Mutating a nanobody against a bacterial FeoA-like protein

The target is a bacterial ferrous iron transporter FeoA-like domain-containing protein: MLFWPVCVGSSHFRIFNKKEFMIPFATQKLMSLWNLKEKEIAIICGLSENIPDRYRRRLRELGFHVDEKVLCVKRTFAGGPRLYRIGNCVYSLERDIADAIEVRKEIL

The starting nanobody, numbered sequentially rather than by an antibody scheme, is: QVQLQESGGGLVQPGGSLRLSCAASGDVSSIFLMGWYRQSPGKQRELVATIWDTGNAKHVYSVKGRFTISRENAKNAWYLQMNSLKPEDTGVYYCHASDDFLGSSWGQGTQVTVSS

The predicted pose of the binder on its target:
Amino acid sequence: MLFWPVCVGSSHFRIFNKKEFMIPFATQKLMSLWNLKEKEIAIICGLSENIPDRYRRRLRELGFHVDEKVLCVKRTFAGGPRLYRIGNCVYSLERDIADAIEVRKEIL
Amino acid sequence: QVQLQESGGGLVQPGGSLRLSCAASGDVSSIFLMGWYRQSPGKQRELVATIWDTGNAKHVYSVKGRFTISRENAKNAWYLQMNSLKPEDTGVYYCHASDDFLGSSWGQGTQVTVSS
């Protein structure tokens, strides 16, 4: 099986405080890795079929698996390749590649 | 590793045309995505267009309809055809390659000047 299931965001219950405020369940929005802001961390949900299958396979071989953490290290210039960290590796990804990687932001 | 060399820049009047070339050498069979970028004086480098090794291309809005990125597989070469040039297109144009290990390679750049 060469494709991943769509990620499902996690929900957290929070204890009501004395003012009886209810903290709603956190909802997680799927987004492309390209839109992850500098210094933000996200969780990989899948790889888009908009890129050739051999490159989806290559991305998985390089560590872009479902549930892996990815950090946007730096957005260097407008529209240019951005630096992302997976594990101990930092990659410079062009927009078309990063747009093909689906992520969710982790809610803490 | 791949090495990239741009050529085809020059001085042209508004409304004119230029064709930029990017020649790749080294492990060129590993390149799967090429891009053209430009840097105008006093500005940050910006994306112009990208093309996958399959031929699927995208262009940024400001150049859509005027610029065309293309690939010639037999020569390991990529091109940027620039038509209807405007003074705002002035800058240094760079090609960029992503390989199948996500390695990043940049050319040295070629100057394009659009001036009357």

All structures here are computed rather than measured, so read every effect on binding as a prediction.

The nanobody's T54, in CDR2, only grazes the target's P52. How does T54I affect the bound state?

Prediction: It is destabilised, and the candidate has no reliable modelled placement on the target. Isoleucine trades a hydroxyl for greasy bulk, but the contacts don't reveal why that hurts here.

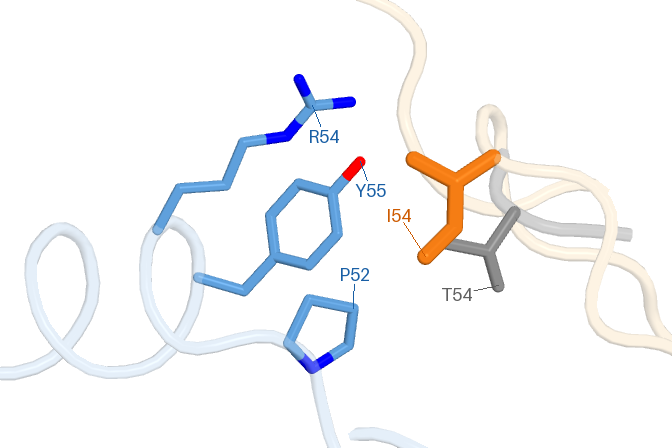
T54I near target P52, R54 and Y55, with the old side chain gray, the new one orange and target residues blue. Dashes in these pictures mark polar contacts in a single prediction; the text follows the consensus of the predictions, so the two can differ.

L33, in CDR1, rests against the target's E94 and I97. Is the L33N candidate a weaker or stronger partner?

Prediction: Weaker, it appears, with no dependable pose. A polar amide is probably a poor substitute for leucine against the hydrophobic I97.

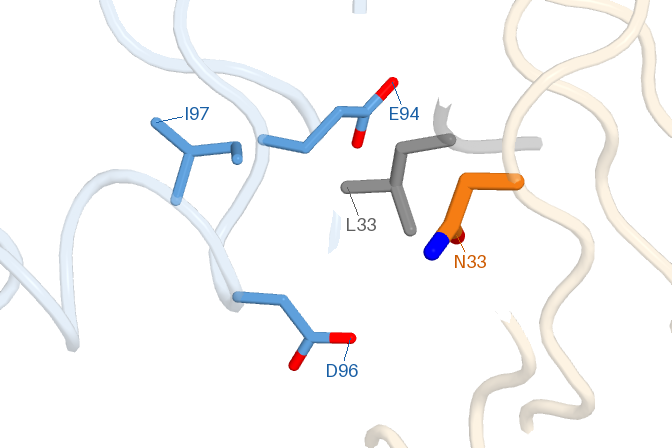
L33N with target E94, D96 and I97.

F101, in CDR3, lightly brushes the target's R58, L62 and Y91. With F101N, is binding expected to drop?

Prediction: No, it stays about level. The asparagine hydrogen-bonds to R58, while the nanobody's F32 trades contact with target I97 for R58. These changes may cancel out, and the mutation is not kept.

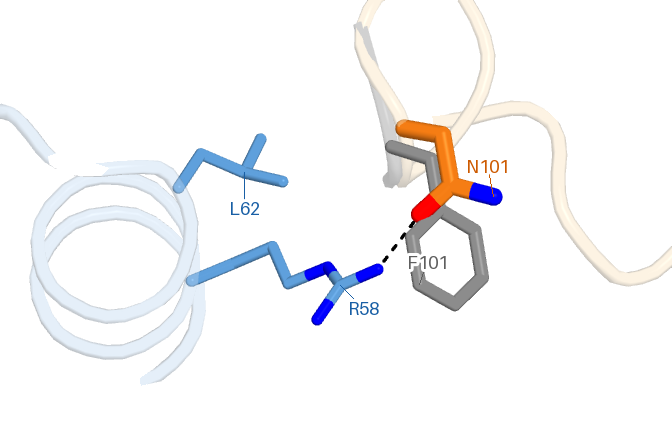
F101N with target R58 and L62.

S104, also in CDR3, makes glancing contact with the target's S92. Up, down or flat: binding after S104F?

Prediction: Down, with no trustworthy pose. There may be too little room for an aromatic ring where a small serine sits.

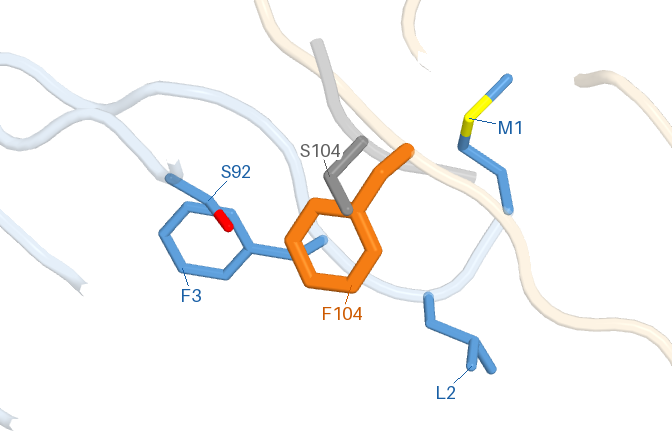
S104F with target M1, L2, F3 and S92.

CDR3's S98 just reaches the target's E94 and I97. What does S98G do to the bound state?

Prediction: It destabilises it, leaving the placement uncertain. Such light contacts explain little, but glycine removes a hydroxyl and adds flexibility, which could loosen the loop.

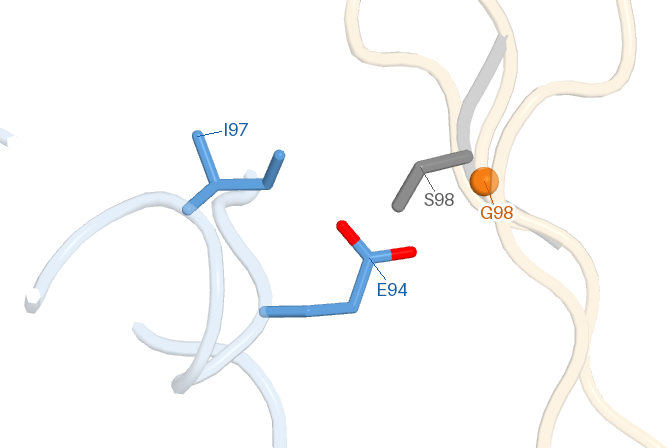
S98G with target E94 and I97.

I31, in CDR1, has no steady contact with the target. Does I31L make a weaker or stronger partner?

Prediction: Apparently neither. Leucine finds no steady contact either, though framework Q44 loses touch with target F77. The two similar hydrophobic side chains seem interchangeable, and the parent sequence stays as it is.

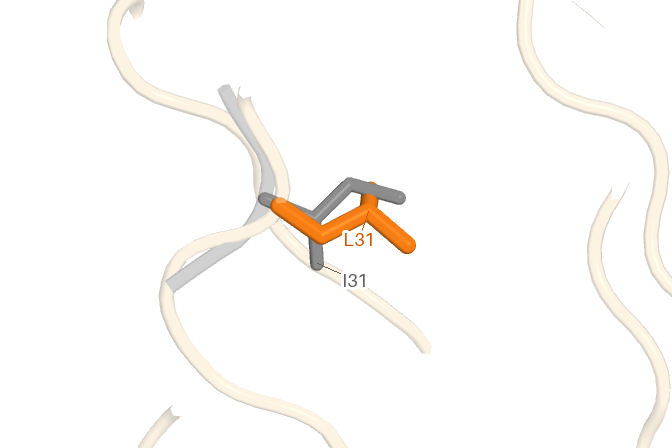
I31L, with no target residue close enough to be drawn.

Next door, F32 lies against the target's Y55 and I97. Suppose we introduce F32M: should binding fall?

Prediction: No, it is expected to rise. Methionine keeps both contacts, while the nanobody's T50 now presses against target D96 and its F101 against R58. A flexible hydrophobic chain may let the surfaces settle together better than a rigid ring does. F32M joins the parent sequence.

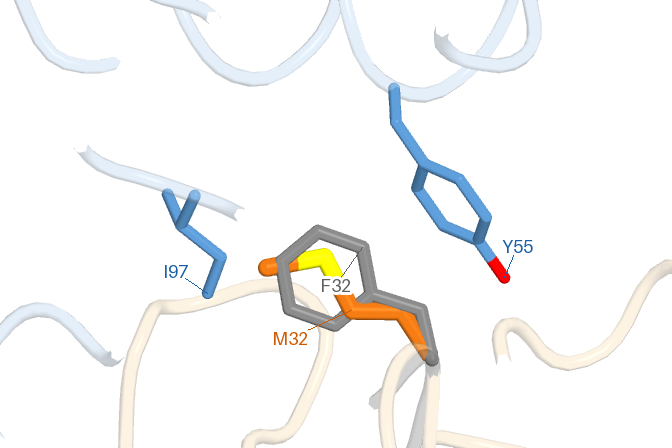
F32M with target Y55 and I97.

T50, in CDR2, touches and hydrogen-bonds to the target's D96. Does T50Y send binding up, down or nowhere?

Prediction: Nowhere much. Tyrosine keeps the contact but loses the hydrogen bond, and the pose shifts. Framework Y37 leaves target F77 and bonds to D96's backbone and side chain, perhaps compensating. T50 stays.

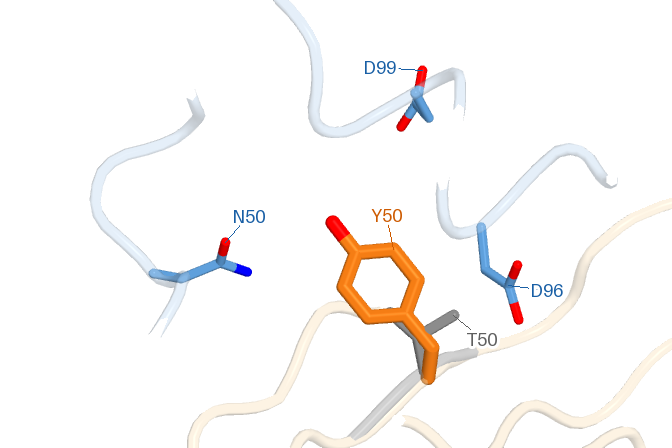
T50Y with target N50, D96 and D99, the old binder laid onto the new pose.

In this parent sequence, CDR3's F101 leans on the target's R58. How would you describe the effect of F101N on the bound state now?

Prediction: It is stabilised. Asparagine again hydrogen-bonds to R58, a natural match between an amide oxygen and arginine. This time the pose shifts: the nanobody's Y37 leaves target F77 to bond with D96, while its M32 and L33 let go of target I97 and E94, respectively. Only F32M separates this candidate from the earlier F101N one, so the benefit seems to depend on that methionine. F101N is carried forward.

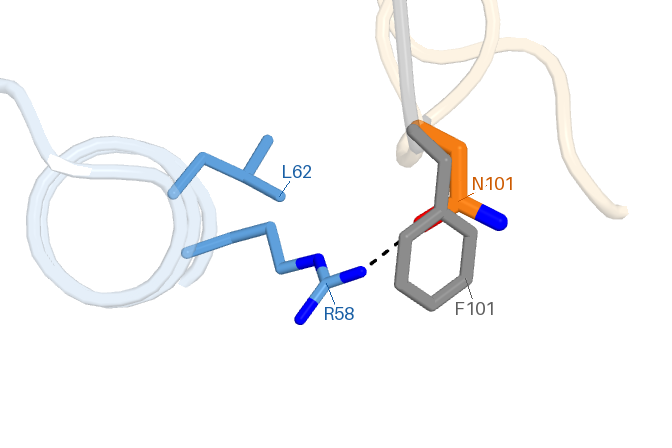
F101N with target R58 and L62.

CDR3's S104 now skims the target's E94. Is the S104N candidate a stronger or weaker partner?

Prediction: Weaker, it seems. Asparagine gains a hydrogen bond to the backbone of target S92, but the pose moves and the nanobody's Y37 exchanges its bonds to D96 for bonding to E94. Both larger residues tried here fare worse, suggesting this position suits a small one.

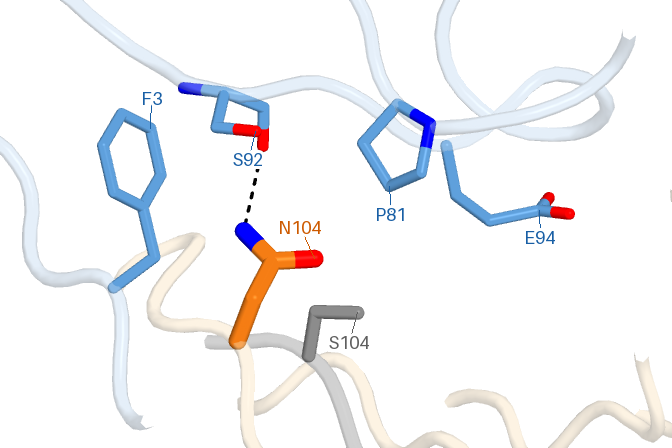
S104N with target F3, P81, S92 and E94.

D100, in CDR3, hydrogen-bonds through its backbone to the target's R58. Assume D100L is made: is binding predicted to drop?

Prediction: Yes, it drops. Leucine keeps the backbone bond and adds contact with target Y55, but the nanobody shifts and its Y37 loses hold of D96. Aspartate's negative charge may also be useful near the target's arginines.

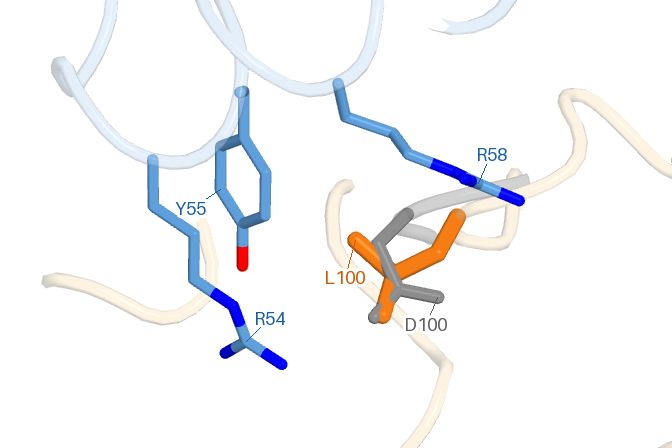
D100L with target R54, Y55 and R58.

CDR1's I31 now sits in faint contact with the target's Y55. Binding after I31D: up, down or flat?

Prediction: Sharply down, with no credible pose. Since leucine was tolerated earlier, the position probably needs hydrophobic character, perhaps to support the loop's shape. So faint a contact does not account for so large a loss.

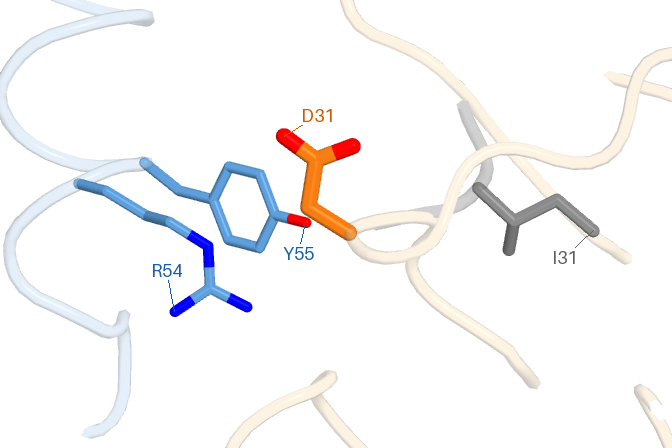
I31D with target R54 and Y55, the variant laid onto the earlier design's pose.

G103, in CDR3, makes no lasting contact with the target. What is the impact of G103R on the bound state?

Prediction: It is destabilised. Arginine reaches target P5, but the pose changes, and the nanobody's L33 and Y37 both lose D96. The loop may need glycine's compactness or backbone freedom.

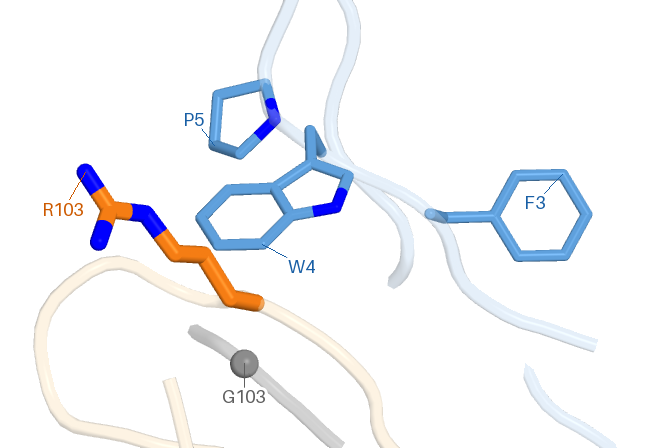
G103R with target F3, W4 and P5.

D53, in CDR2, forms a salt bridge with the target's R54, and both touches and hydrogen-bonds to its Y55. Would D53Y be a weaker or stronger partner?

Prediction: Weaker, by the look of it. Tyrosine lies against target P52 and R54, giving up the salt bridge and the Y55 contacts. The nanobody's N56 and S98 also lose hydrogen bonds, to target N50 and D96 respectively. The ring may be too bulky to keep the local polar contacts in place.

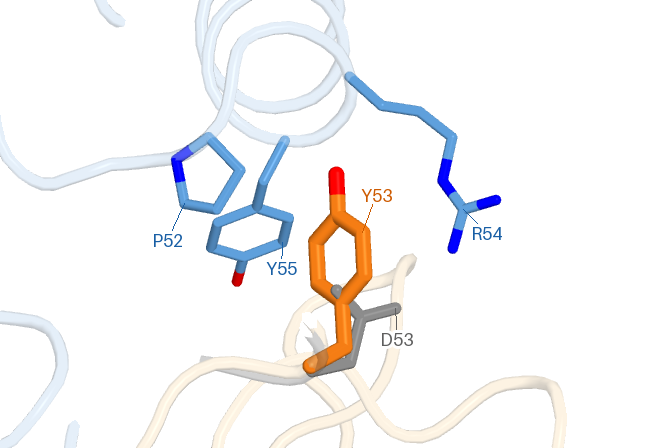
D53Y with target P52, R54 and Y55.

N56, further along CDR2, hydrogen-bonds to the backbone of the target's N50. If we make N56R, does binding fall?

Prediction: Yes, it is expected to. Arginine preserves that bond and adds contact with N50, yet the nanobody's L33 and Y37 lose D96. As with S104N, D100L and G103R, a local gain seems to cost more elsewhere.

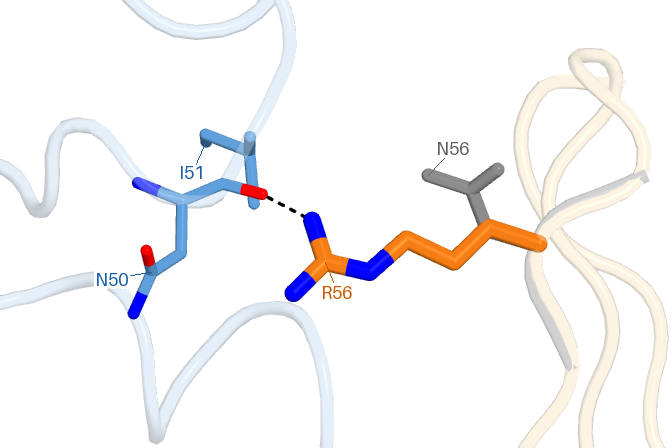
N56R with target N50 and I51, the old binder laid onto the new pose.

CDR3's N101 hydrogen-bonds to the target's R58. Up, down or flat after N101W?

Prediction: Down. Tryptophan rests on target R58 and L62 without that hydrogen bond, and the nanobody's S98 loses its bond to D96. With M32 present, asparagine beats both aromatics, so a compact polar partner for R58 appears preferable.

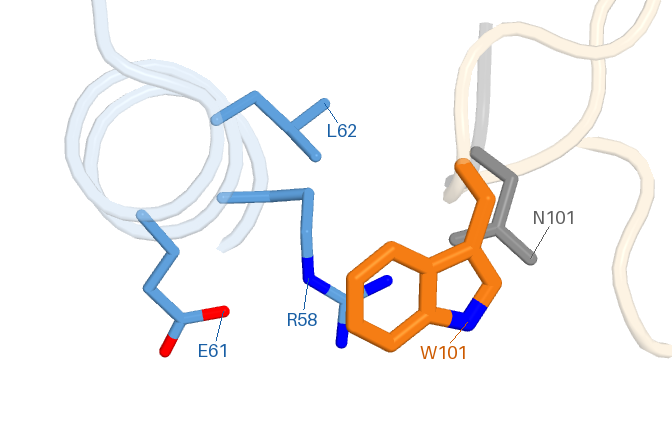
N101W with target R58, E61 and L62.

Back in CDR2, D53 still pairs with the target's R54 and hydrogen-bonds to Y55. How does D53S change the bound state?

Prediction: It stabilises it. Serine still touches and hydrogen-bonds to Y55, although the salt bridge goes, as does the bond from the nanobody's S98 to target D96. Set beside D53Y, this suggests that small size and the Y55 bond matter more than charge. D53S enters the parent sequence.

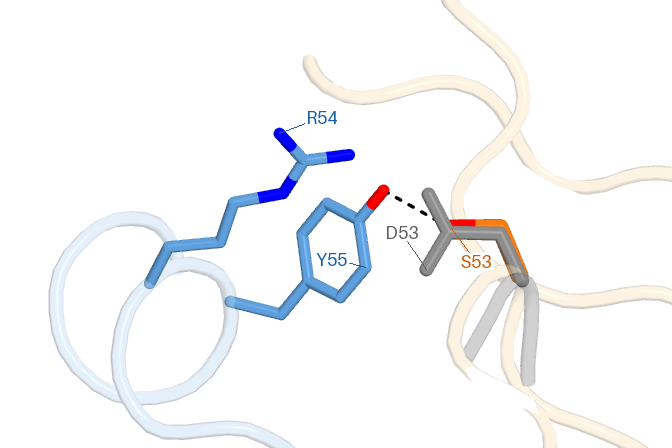
D53S with target R54 and Y55.

CDR2's T54 now sits snugly against the target's P52. On this parent sequence, is T54I a weaker or stronger partner?

Prediction: Stronger, it appears. Isoleucine spans target P52, R54 and Y55, whose rings and carbon chains offer it nonpolar surface. The nanobody's I31 gains a backbone hydrogen bond to Y55 and its A57 meets N50, though Y37 keeps only its bond to the backbone of D96. The same mutation hurt the starting design, so its value depends on the intervening changes. Neighbouring S53 may make room, but no candidate isolates that. T54I is kept.

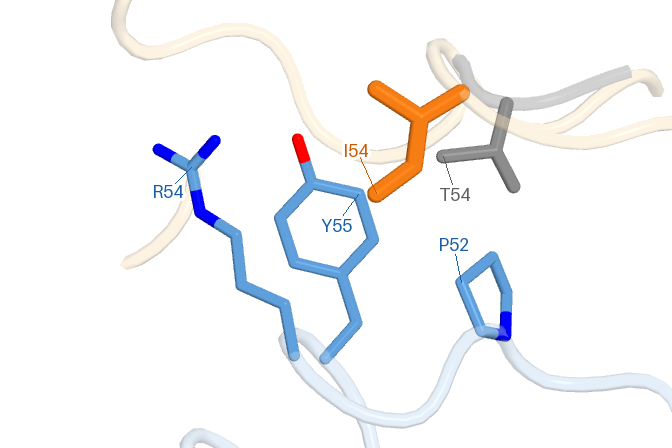
T54I with target P52, R54 and Y55.

The best design combines F32M, D53S, T54I and F101N. It has a confidently modelled interface and is predicted to bind far better than the start: QVQLQESGGGLVQPGGSLRLSCAASGDVSSIMLMGWYRQSPGKQRELVATIWSIGNAKHVYSVKGRFTISRENAKNAWYLQMNSLKPEDTGVYYCHASDDNLGSSWGQGTQVTVSS

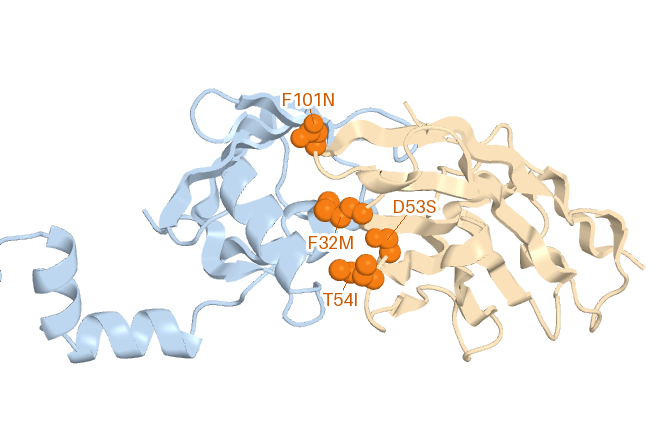
The whole final complex, target pale blue and nanobody pale orange, with side chains that differ from the start as orange spheres.

So what does this target want? Around its P52, R54 and Y55, the predictions favor a flexible hydrophobic methionine at nanobody position 32, a small hydrogen-bonding serine at 53 and, once the other mutations are present, isoleucine at 54. Position 31 should stay hydrophobic. Target R58 is best met by asparagine at 101, given M32, and by the backbone of D100.

Target D96 and I97 form another hub, where the models place the nanobody's hydrophobic L33 and hydrogen bonds to D96 from Y37, H96 and S98. The nanobody's W52 covers target I51, P52 and Y55, and its L102 fills a hydrophobic patch of target L62, F64, Y91, L93 and I97, though neither was varied.

The predictions argue against aspartate at nanobody position 31, asparagine at 33, glycine at 98, leucine at 100, and bulkier replacements at 53, 56, 101, 103 and 104. They also favor judging a new contact by what it displaces, and retrying a mutation once the sequence around it has changed.